# Mutating a minibinder against a CHC2 zinc finger protein

A phenylalanine, set in a loop between two cysteines, was the most distinctive residue of the site examined on the CHC2 zinc finger domain-containing protein of Metamycoplasma hominis. Beside it ran strands bearing valines, an isoleucine and several lysines.

Target sequence: MFEIVKQKLNIVDVISLYISLTKKGKNYVACCPFHGEKTPSFVVSQEKQIFKCFGCSKSGNLITFIELYTKKSPLESIKELVSKFNLNIDLTRFSNSITTTTKNKKIYTI

Starting minibinder, 89 residues: SKSKDLSEEDFFEFIEDIDEYFISLMADAYKEGDEKEIRKILPMFMKNKIEYGGEFKNIEDVANYLKKLLSKLGLGDIFDFVKKVLKEL

In silico complex, binder last:
């Protein structure tokens, strides 16, 4: 269900809406937003499209980040991303578990 | 372009790619005499290698790897200090 949003968005761009990332080699780093620590142990891989905090062990994809950061449901998290990035996705049809959109000109299929 | 089949190998490669980053954090802390910061970073490094490294079954295995990595990066002289911290863990 969330595959289309993950395919259209870059985890670095999504996370950058909420926290400042610094590029370090192939990866991006920051202080973790999920636990109180000043060591920049939060690492984002653009290549693998994942994040991991090495201080608190939270990890996942861009949807996981939004759920953890905003404390919203998966559907609300997707709606926020669609709005902030102006994605052309019909969320009404998406919630019916099949993601063949009628107006989406870019479909990143399985 | 894949998203739902994040392989364990992809995650393992990600973990390995950051070893030099954590070494640089420890080196910076060492230069500033910030022993408290090294005591935060070193357990993160150790836990990560033991939990995800596959070949690292104990603290001694990771310490040997860390010694080799520090020497490769020209940072071998901080290993004595790091070793002191490891014994306290």

All structures and binding outcomes described here were computed, and none was measured.

In the starting model, the binder's first helix lay across the target's strands, while its second helix met the loops carrying target Thr39 and that phenylalanine, Phe54. Each trial mutated the best binder so far, called the incumbent, and was compared with it. Mutations were carried forward only when a variant became the incumbent.

## 1. Asn48Val

Binder Asn48, in the second helix, rested against target Phe54. Its replacement by valine was computed to be strongly unfavorable, and the variant could not be placed reliably on the target. Valine lacks asparagine's hydrogen-bonding amide and branches close to the backbone, either of which may have mattered.

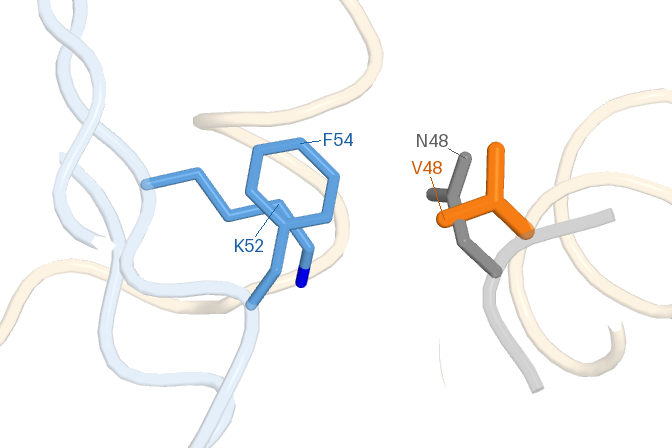
Asn48Val laid onto the incumbent's pose, with the old side chain in gray, the new one in orange, and target Lys52 and Phe54 in blue. Throughout, dashed lines are the polar contacts of just the one model drawn; a bond that most other predictions lack is treated as absent in the text.

## 2. Ile18Trp and Phe22Leu

Ile18Trp and Phe22Leu altered first-helix residues that both touched target Phe54. The pair was computed to be highly unfavorable and gave no dependable binding mode. Tryptophan may have been too bulky for position 18, although its effect could not be separated from the leucine's.

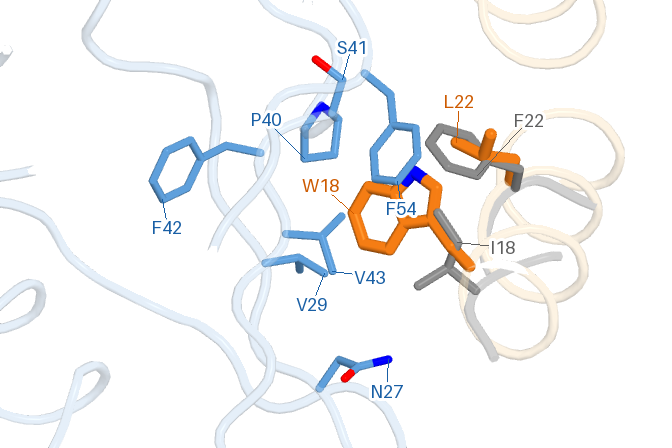
Ile18Trp and Phe22Leu overlaid on the incumbent's pose, near target Val29, Pro40, Val43 and Phe54.

## 3. Phe22Met

Phe22Met exchanged the binder ring that touched target Phe54 for a flexible thioether chain. This mutation was computed to be strongly favorable, and the variant became the incumbent.

Met22 still met target Phe54, but the binder shifted. Its Phe14 gained contacts with target Val44, Lys48 and Phe51, while its Asp10 lost a salt bridge to target Lys48. Binder Phe11 and Ile15 also left target Lys52 and Phe54, respectively. The more pliable methionine probably let the helix settle differently against the strands.

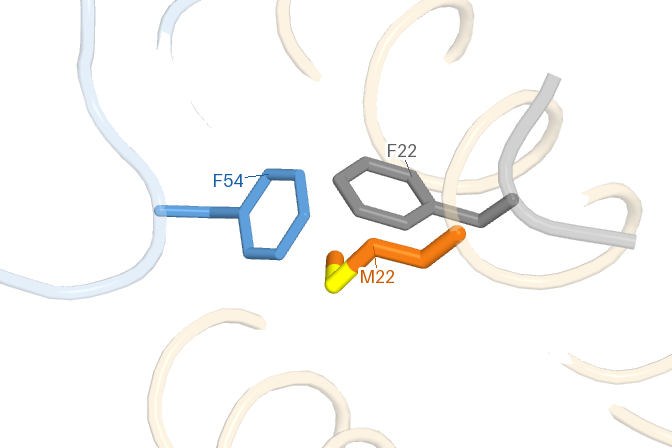
Phe22Met beside target Phe54.

## 4. Phe14Gly and Asp17Glu

Phe14Gly removed a first-helix ring nestled among target residues including Val43, Ile50 and Phe51. Asp17Glu lengthened an acid that formed a salt bridge with target Lys26 and a hydrogen bond with target Asn27. Together they were computed to be strongly unfavorable, and no trustworthy complex emerged. Lost nonpolar packing and glycine's poor helix propensity were plausible causes, but neither mutation was isolated.

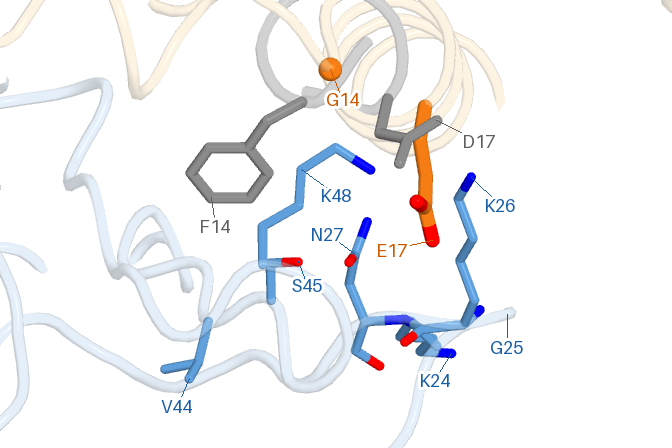
Phe14Gly and Asp17Glu laid onto the incumbent's pose, with target Lys26, Asn27, Val44, Ser45 and Lys48.

## 5. Asp17Tyr and Tyr52Met

Asp17Tyr replaced the acid bonded to target Lys26 and Asn27. In the second helix, Tyr52Met replaced a binder tyrosine that lay against target Lys52 and hydrogen-bonded to it. The combination was computed to be favorable, so both mutations joined Met22 in the incumbent.

Binder Tyr17 made a hydrogen bond to the backbone of target Lys24 and leaned on target Asn27 and Val43, whereas binder Met52 had no persistent partner. Binder Phe14 and Ile15 lost touch with target Val44 and Lys52, respectively. The new tyrosine's contacts may have outweighed these losses, but the gain could be assigned only to the pair.

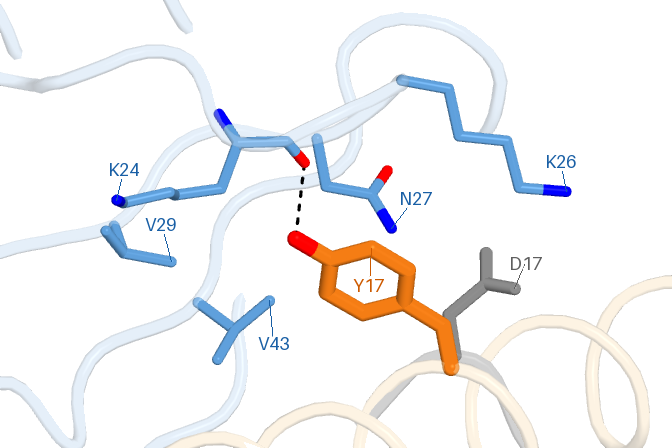
Asp17Tyr among target Lys24, Lys26, Asn27, Val29 and Val43.

## 6. Tyr17Asn and Tyr21Val

Tyr17Asn removed the ring just placed by target Lys24, Asn27 and Val43. One turn along, Tyr21Val removed another that touched target Val29, Val43 and Phe54 and hydrogen-bonded to the backbone of target Pro40. The result was computed to be very unfavorable.

Binder Asn17 only grazed target Asn27, and binder Val21 met target Asn27 and Val43. The binder moved, bringing its Ser24 and Asp28 into polar contact with target Lys24, but this apparently did not compensate for the missing rings.

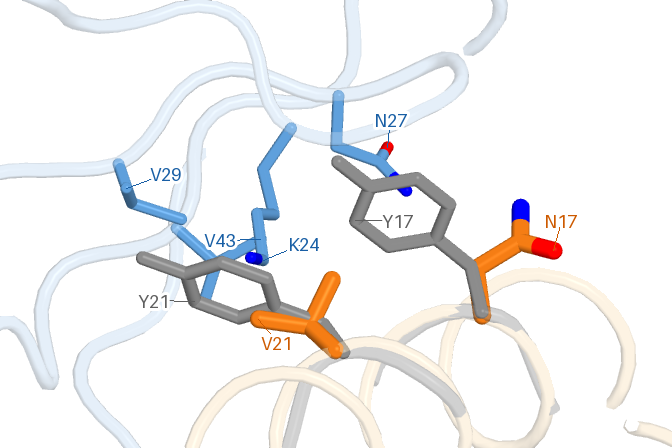
Tyr17Asn and Tyr21Val near target Lys24, Asn27, Val29 and Val43, with the old binder laid onto the new pose.

## 7. Tyr17Leu

Binder Tyr17, in contact with target Lys24, Asn27 and Val43, was next mutated alone. Tyr17Leu was computed to be unfavorable. Leucine merely brushed target Asn27, losing both the backbone hydrogen bond and the contact with target Val43. The position seemed to reward tyrosine's reach and hydroxyl more than nonpolar character alone.

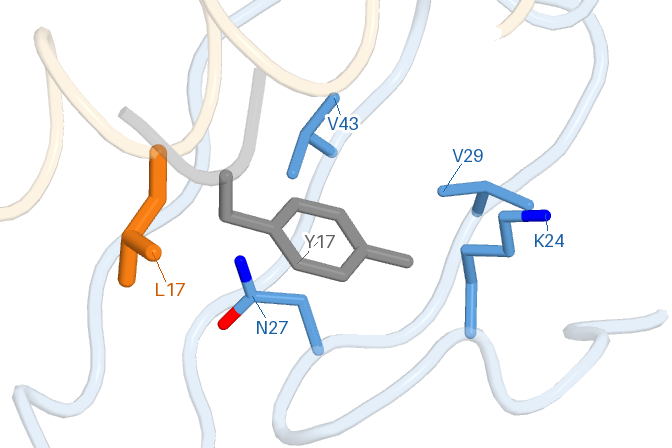
Tyr17Leu with target Lys24, Asn27, Val29 and Val43.

## 8. Glu13Val and Phe14Ala

Glu13Val removed a first-helix acid that paired with target Lys26 and Lys48 but also lay near the like-charged target Glu47. Phe14Ala cut the ring facing target Val43, Ile50 and Phe51 back to a methyl group. These mutations were computed to be strongly unfavorable, leaving the binder's placement uncertain. The loss of charge pairing, of packing or of both could have been responsible.

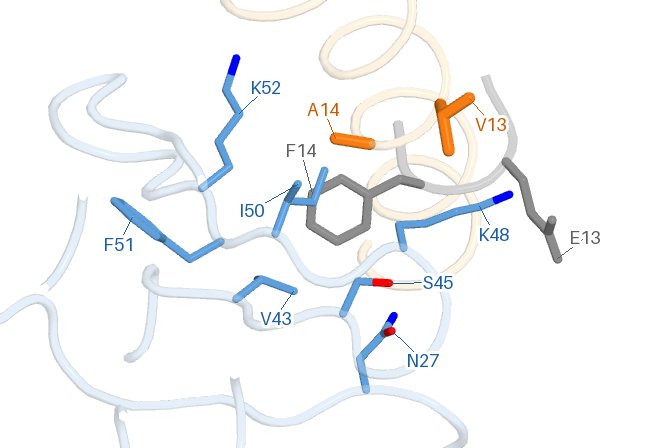
Glu13Val and Phe14Ala near target Val43, Ser45, Lys48, Ile50 and Phe51.

## 9. Phe14Tyr and Tyr17Arg

Phe14Tyr added a hydroxyl to the ring beside target Val43 and Ile50, and Tyr17Arg replaced the residue bonded to the backbone of target Lys24. The double mutation was computed to be highly unfavorable, with no convincing bound arrangement. A hydroxyl may have been hard to bury, and the target's nearby lysines may have repelled arginine, but the trial did not distinguish these explanations.

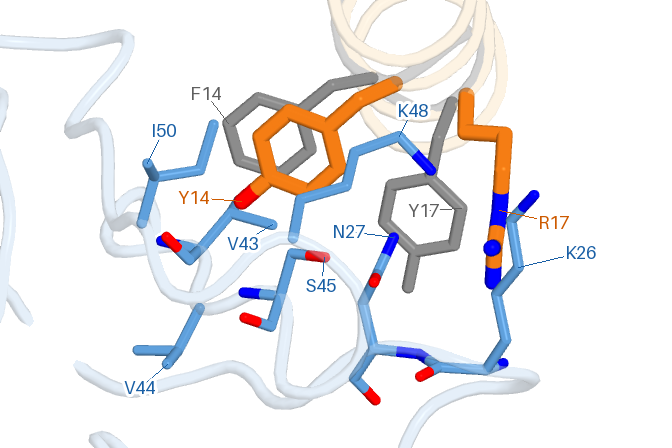
Phe14Tyr and Tyr17Arg overlaid on the incumbent's pose, with target Lys26, Asn27, Val43, Ser45 and Ile50.

## 10. Phe14Met

Binder Phe14 contacted target Val43, Ser45, Lys48, Ile50, Phe51 and Lys52. On its own, Phe14Met was computed to be strongly unfavorable. Methionine retained only target Val43, Ser45 and Ile50, and binder Leu6 parted from target Lys48. The slender side chain that had suited position 22 probably could not fill the space occupied here by a broad, flat ring.

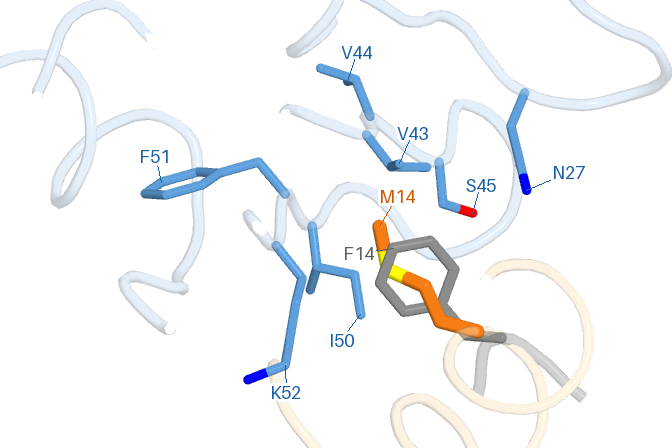
Phe14Met among target Val43, Ser45, Ile50, Phe51 and Lys52.

## 11. Phe14Asp

Phe14Asp put a short acid in place of the same ring, which touched target Lys48 and Lys52 as well as nonpolar residues. It was computed to be very unfavorable, and the binder had no well-defined position. Despite the flanking lysines, a carboxylate was presumably costly to strip of water beside target Val43 and Ile50.

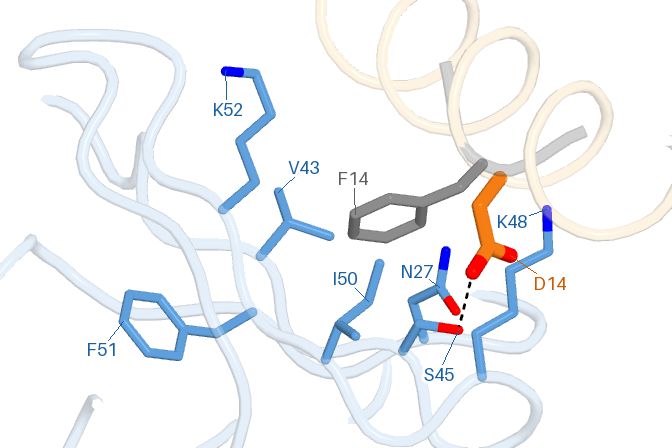
Phe14Asp with target Val43, Lys48, Ile50, Phe51 and Lys52.

## 12. Tyr21Val

Tyr21Val, now made alone, shortened the binder residue that spanned target Val29, Val43 and Phe54 and bonded to the backbone of target Pro40. The mutation was computed to be strongly unfavorable and yielded no reliable complex. It was thus damaging even with binder Tyr17 intact, probably because valine had neither the length nor the hydroxyl to bridge strands and loops.

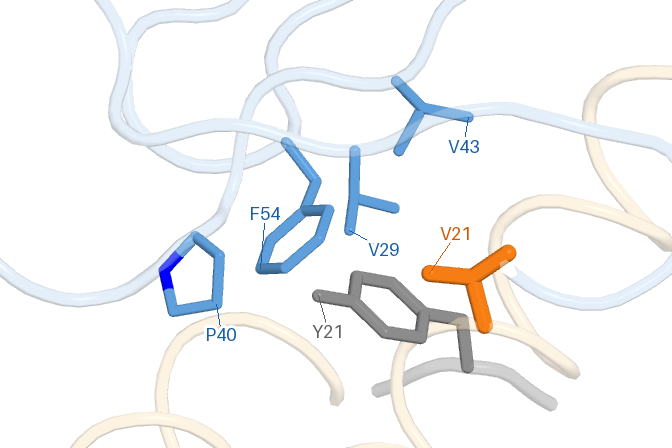
Tyr21Val near target Val29, Pro40, Val43 and Phe54.

## 13. Tyr17Asp and Ile41Tyr

Tyr17Asp restored the original acid in place of the ring touching target Lys24, Asn27 and Val43. Ile41Tyr enlarged a second-helix residue resting on target Thr39. This pairing was computed to be unfavorable.

Binder Asp17 recovered its bonds to target Lys26 and Asn27, and binder Tyr41 still touched target Thr39. However, binder Glu37 lost its hydrogen bond to that threonine, and binder Lys40 no longer lay against the target's own Glu37. The result fitted a preference for tyrosine at position 17, though disturbance at the loop may also have contributed.

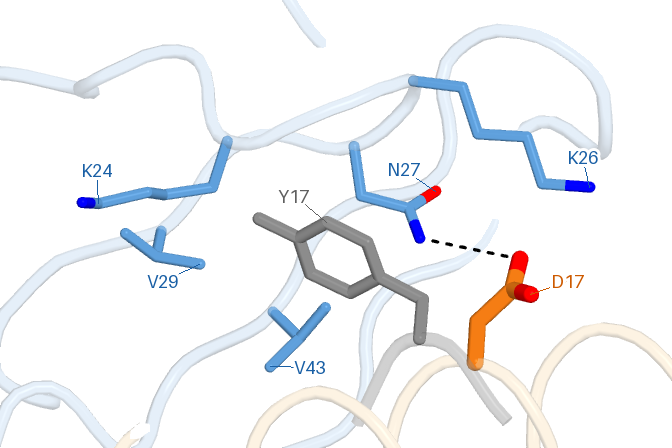
Tyr17Asp with target Lys24, Lys26, Asn27, Val29 and Val43.

## 14. Ile41Asp

Ile41Asp introduced a charge where the binder's isoleucine met target Thr39. Computed to be highly unfavorable, it left the mode of binding unresolved. Aspartate offered less nonpolar surface, and it may also have been repelled by target Glu37 or weakened the second helix.

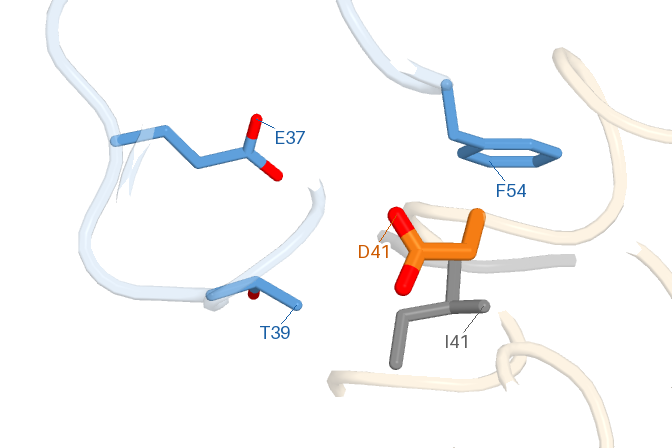
Ile41Asp beside target Glu37, Thr39 and Phe54.

## 15. Tyr21Ile

Tyr21Ile substituted a branched aliphatic chain for the ring that reached target Val29, Pro40, Val43 and Phe54. The exchange was computed to be strongly unfavorable. Isoleucine gave up those partners and touched target Lys24 instead. Although larger than valine, it was apparently still too short to reach the loops, and its side chain could not hydrogen-bond.

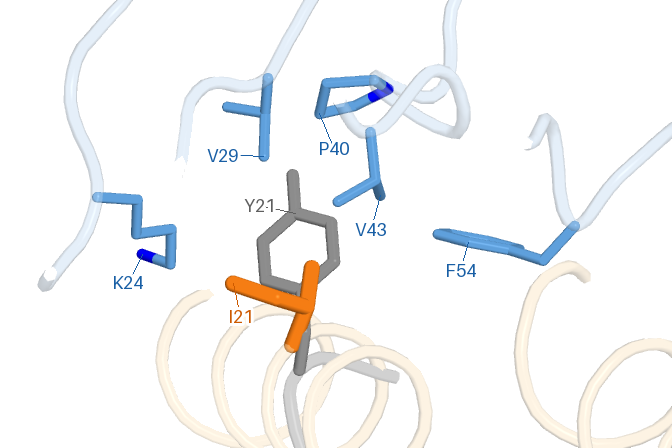
Tyr21Ile with target Lys24, Val29, Pro40, Val43 and Phe54.

## 16. Ile18Glu and Glu51Asp

Ile18Glu placed an acid at a binder position that contacted target Val43, Lys52 and Phe54. Glu51Asp shortened a second-helix residue in marginal contact with target Ser57. The two were computed to be very unfavorable, and the variant could not be positioned with confidence. Burial of a charge at position 18 seemed the likelier cause, though neither mutation was tested alone.

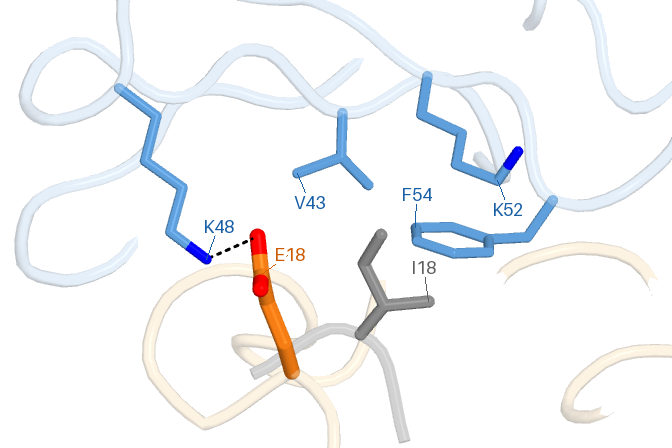
Ile18Glu near target Val43, Lys48, Lys52 and Phe54.

## 17. Tyr21Trp

Tyr21Trp enlarged the ring lying between target Val29, Val43 and Phe54 and removed the hydroxyl directed at target Pro40. It was computed to be strongly unfavorable. The binder was displaced, with its tryptophan against target Val43 and Ser45. Aromatic character was therefore insufficient, which suggested that tyrosine's particular shape, its hydrogen bond or both mattered.

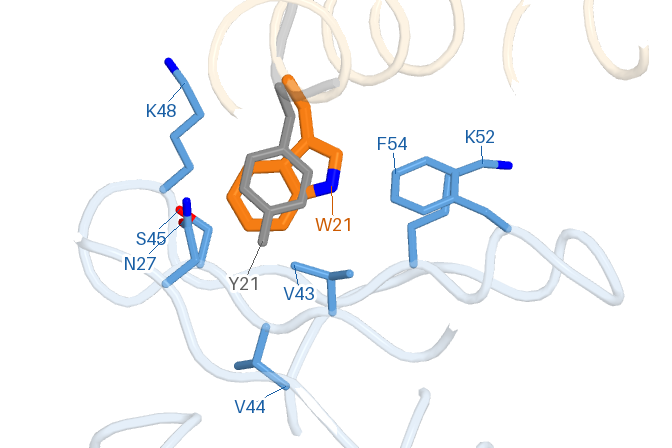
Tyr21Trp near target Val43, Ser45 and Phe54, with the old binder laid onto the new pose.

## 18. Leu6Phe

Leu6, in the binder's N-terminal loop, touched target Lys48 and Ile50. Leu6Phe was computed to be roughly neutral and was not retained. Phenylalanine stayed on target Ile50 but left target Lys48, while binder Asp10 regained its salt bridge to that lysine and binder Ile15 met target Lys52. This peripheral position appeared able to accommodate a larger nonpolar group.

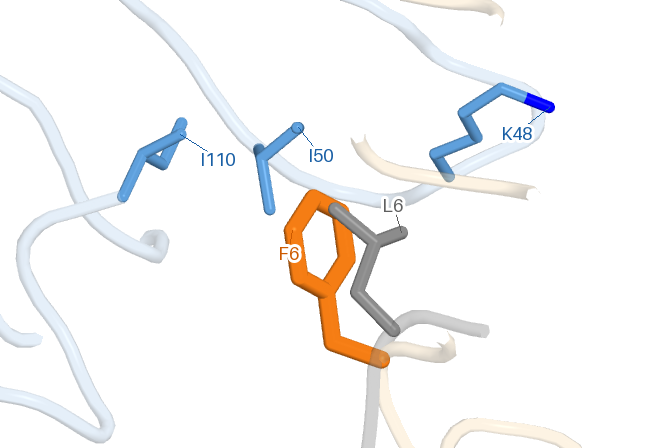
Leu6Phe with target Lys48, Ile50 and Ile110.

## 19. Ser3Pro and Leu6Ile

In the same binder loop, Ser3Pro replaced a residue with no lasting target contact, and Leu6Ile reshaped the one touching target Lys48 and Ile50. The pair was computed to be favorable, and the variant became the incumbent.

Binder Pro3 settled against target Gly60, and binder Ile6 kept leucine's partners. Binder Asp5 gained a hydrogen bond to target Asn61, the Asp10 and Ile15 contacts seen in trial 18 returned, and binder Glu13 no longer lay close to target Glu47. Proline may have stiffened the loop in a useful shape, but the contributions of the two mutations were not separated.

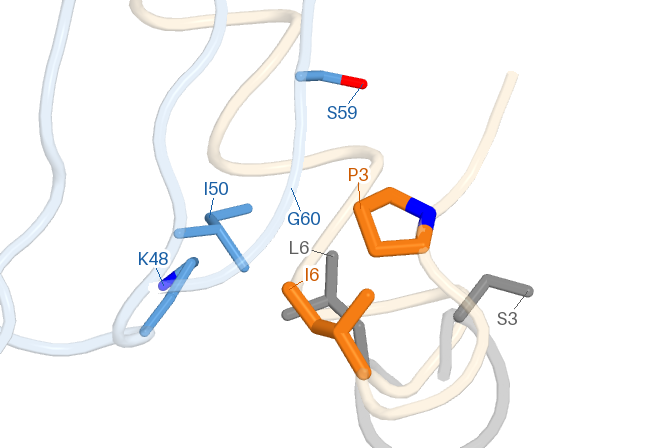
Ser3Pro and Leu6Ile beside target Lys48, Ile50, Ser59 and Gly60.

## The final design and what the predictions favored

The best design came from trial 19 and carried Ser3Pro, Leu6Ile, Asp17Tyr, Phe22Met and Tyr52Met. Relative to the start, this set was computed to be strongly favorable, and its interface was predicted with confidence.

Final sequence: SKPKDISEEDFFEFIEYIDEYMISLMADAYKEGDEKEIRKILPMFMKNKIEMGGEFKNIEDVANYLKKLLSKLGLGDIFDFVKKVLKEL

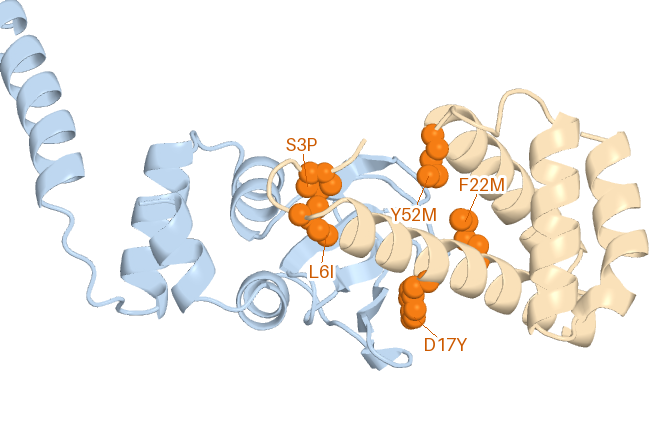
The whole final complex, with the target in pale blue, the binder in pale orange and the side chains that differ from the start as orange spheres.

The predictions favored a binder helix presenting a row of aromatic residues: phenylalanine at position 14, against the target patch around Val43 and Ile50, and tyrosines at 17 and 21, hydrogen-bonded to the target backbone at Lys24 and Pro40. Around target Phe54 they favored nonpolar packing, supplied by binder Ile18, Met22, Leu25 and Met44, with flexible methionine much preferred to phenylalanine at 22.

On the second helix, the preferred residues were Ile41, against target Thr39, and Asn48, which in the final model hydrogen-bonded to the backbone of target Phe54. At the edge, binder Pro3 and Ile6 were favored as a pair, and binder Asp5, Asp10 and Glu13 complemented target lysines. The Asp10 salt bridge was a poor guide, however, since it appeared in favorable and unfavorable variants alike.

The predictions argued against smaller or acidic residues at binder position 14, leucine at 17, valine, isoleucine or tryptophan at 21, aspartate at 41 and valine at 48. Less certainly, because the evidence came from paired mutations, they also argued against added bulk or negative charge at 18.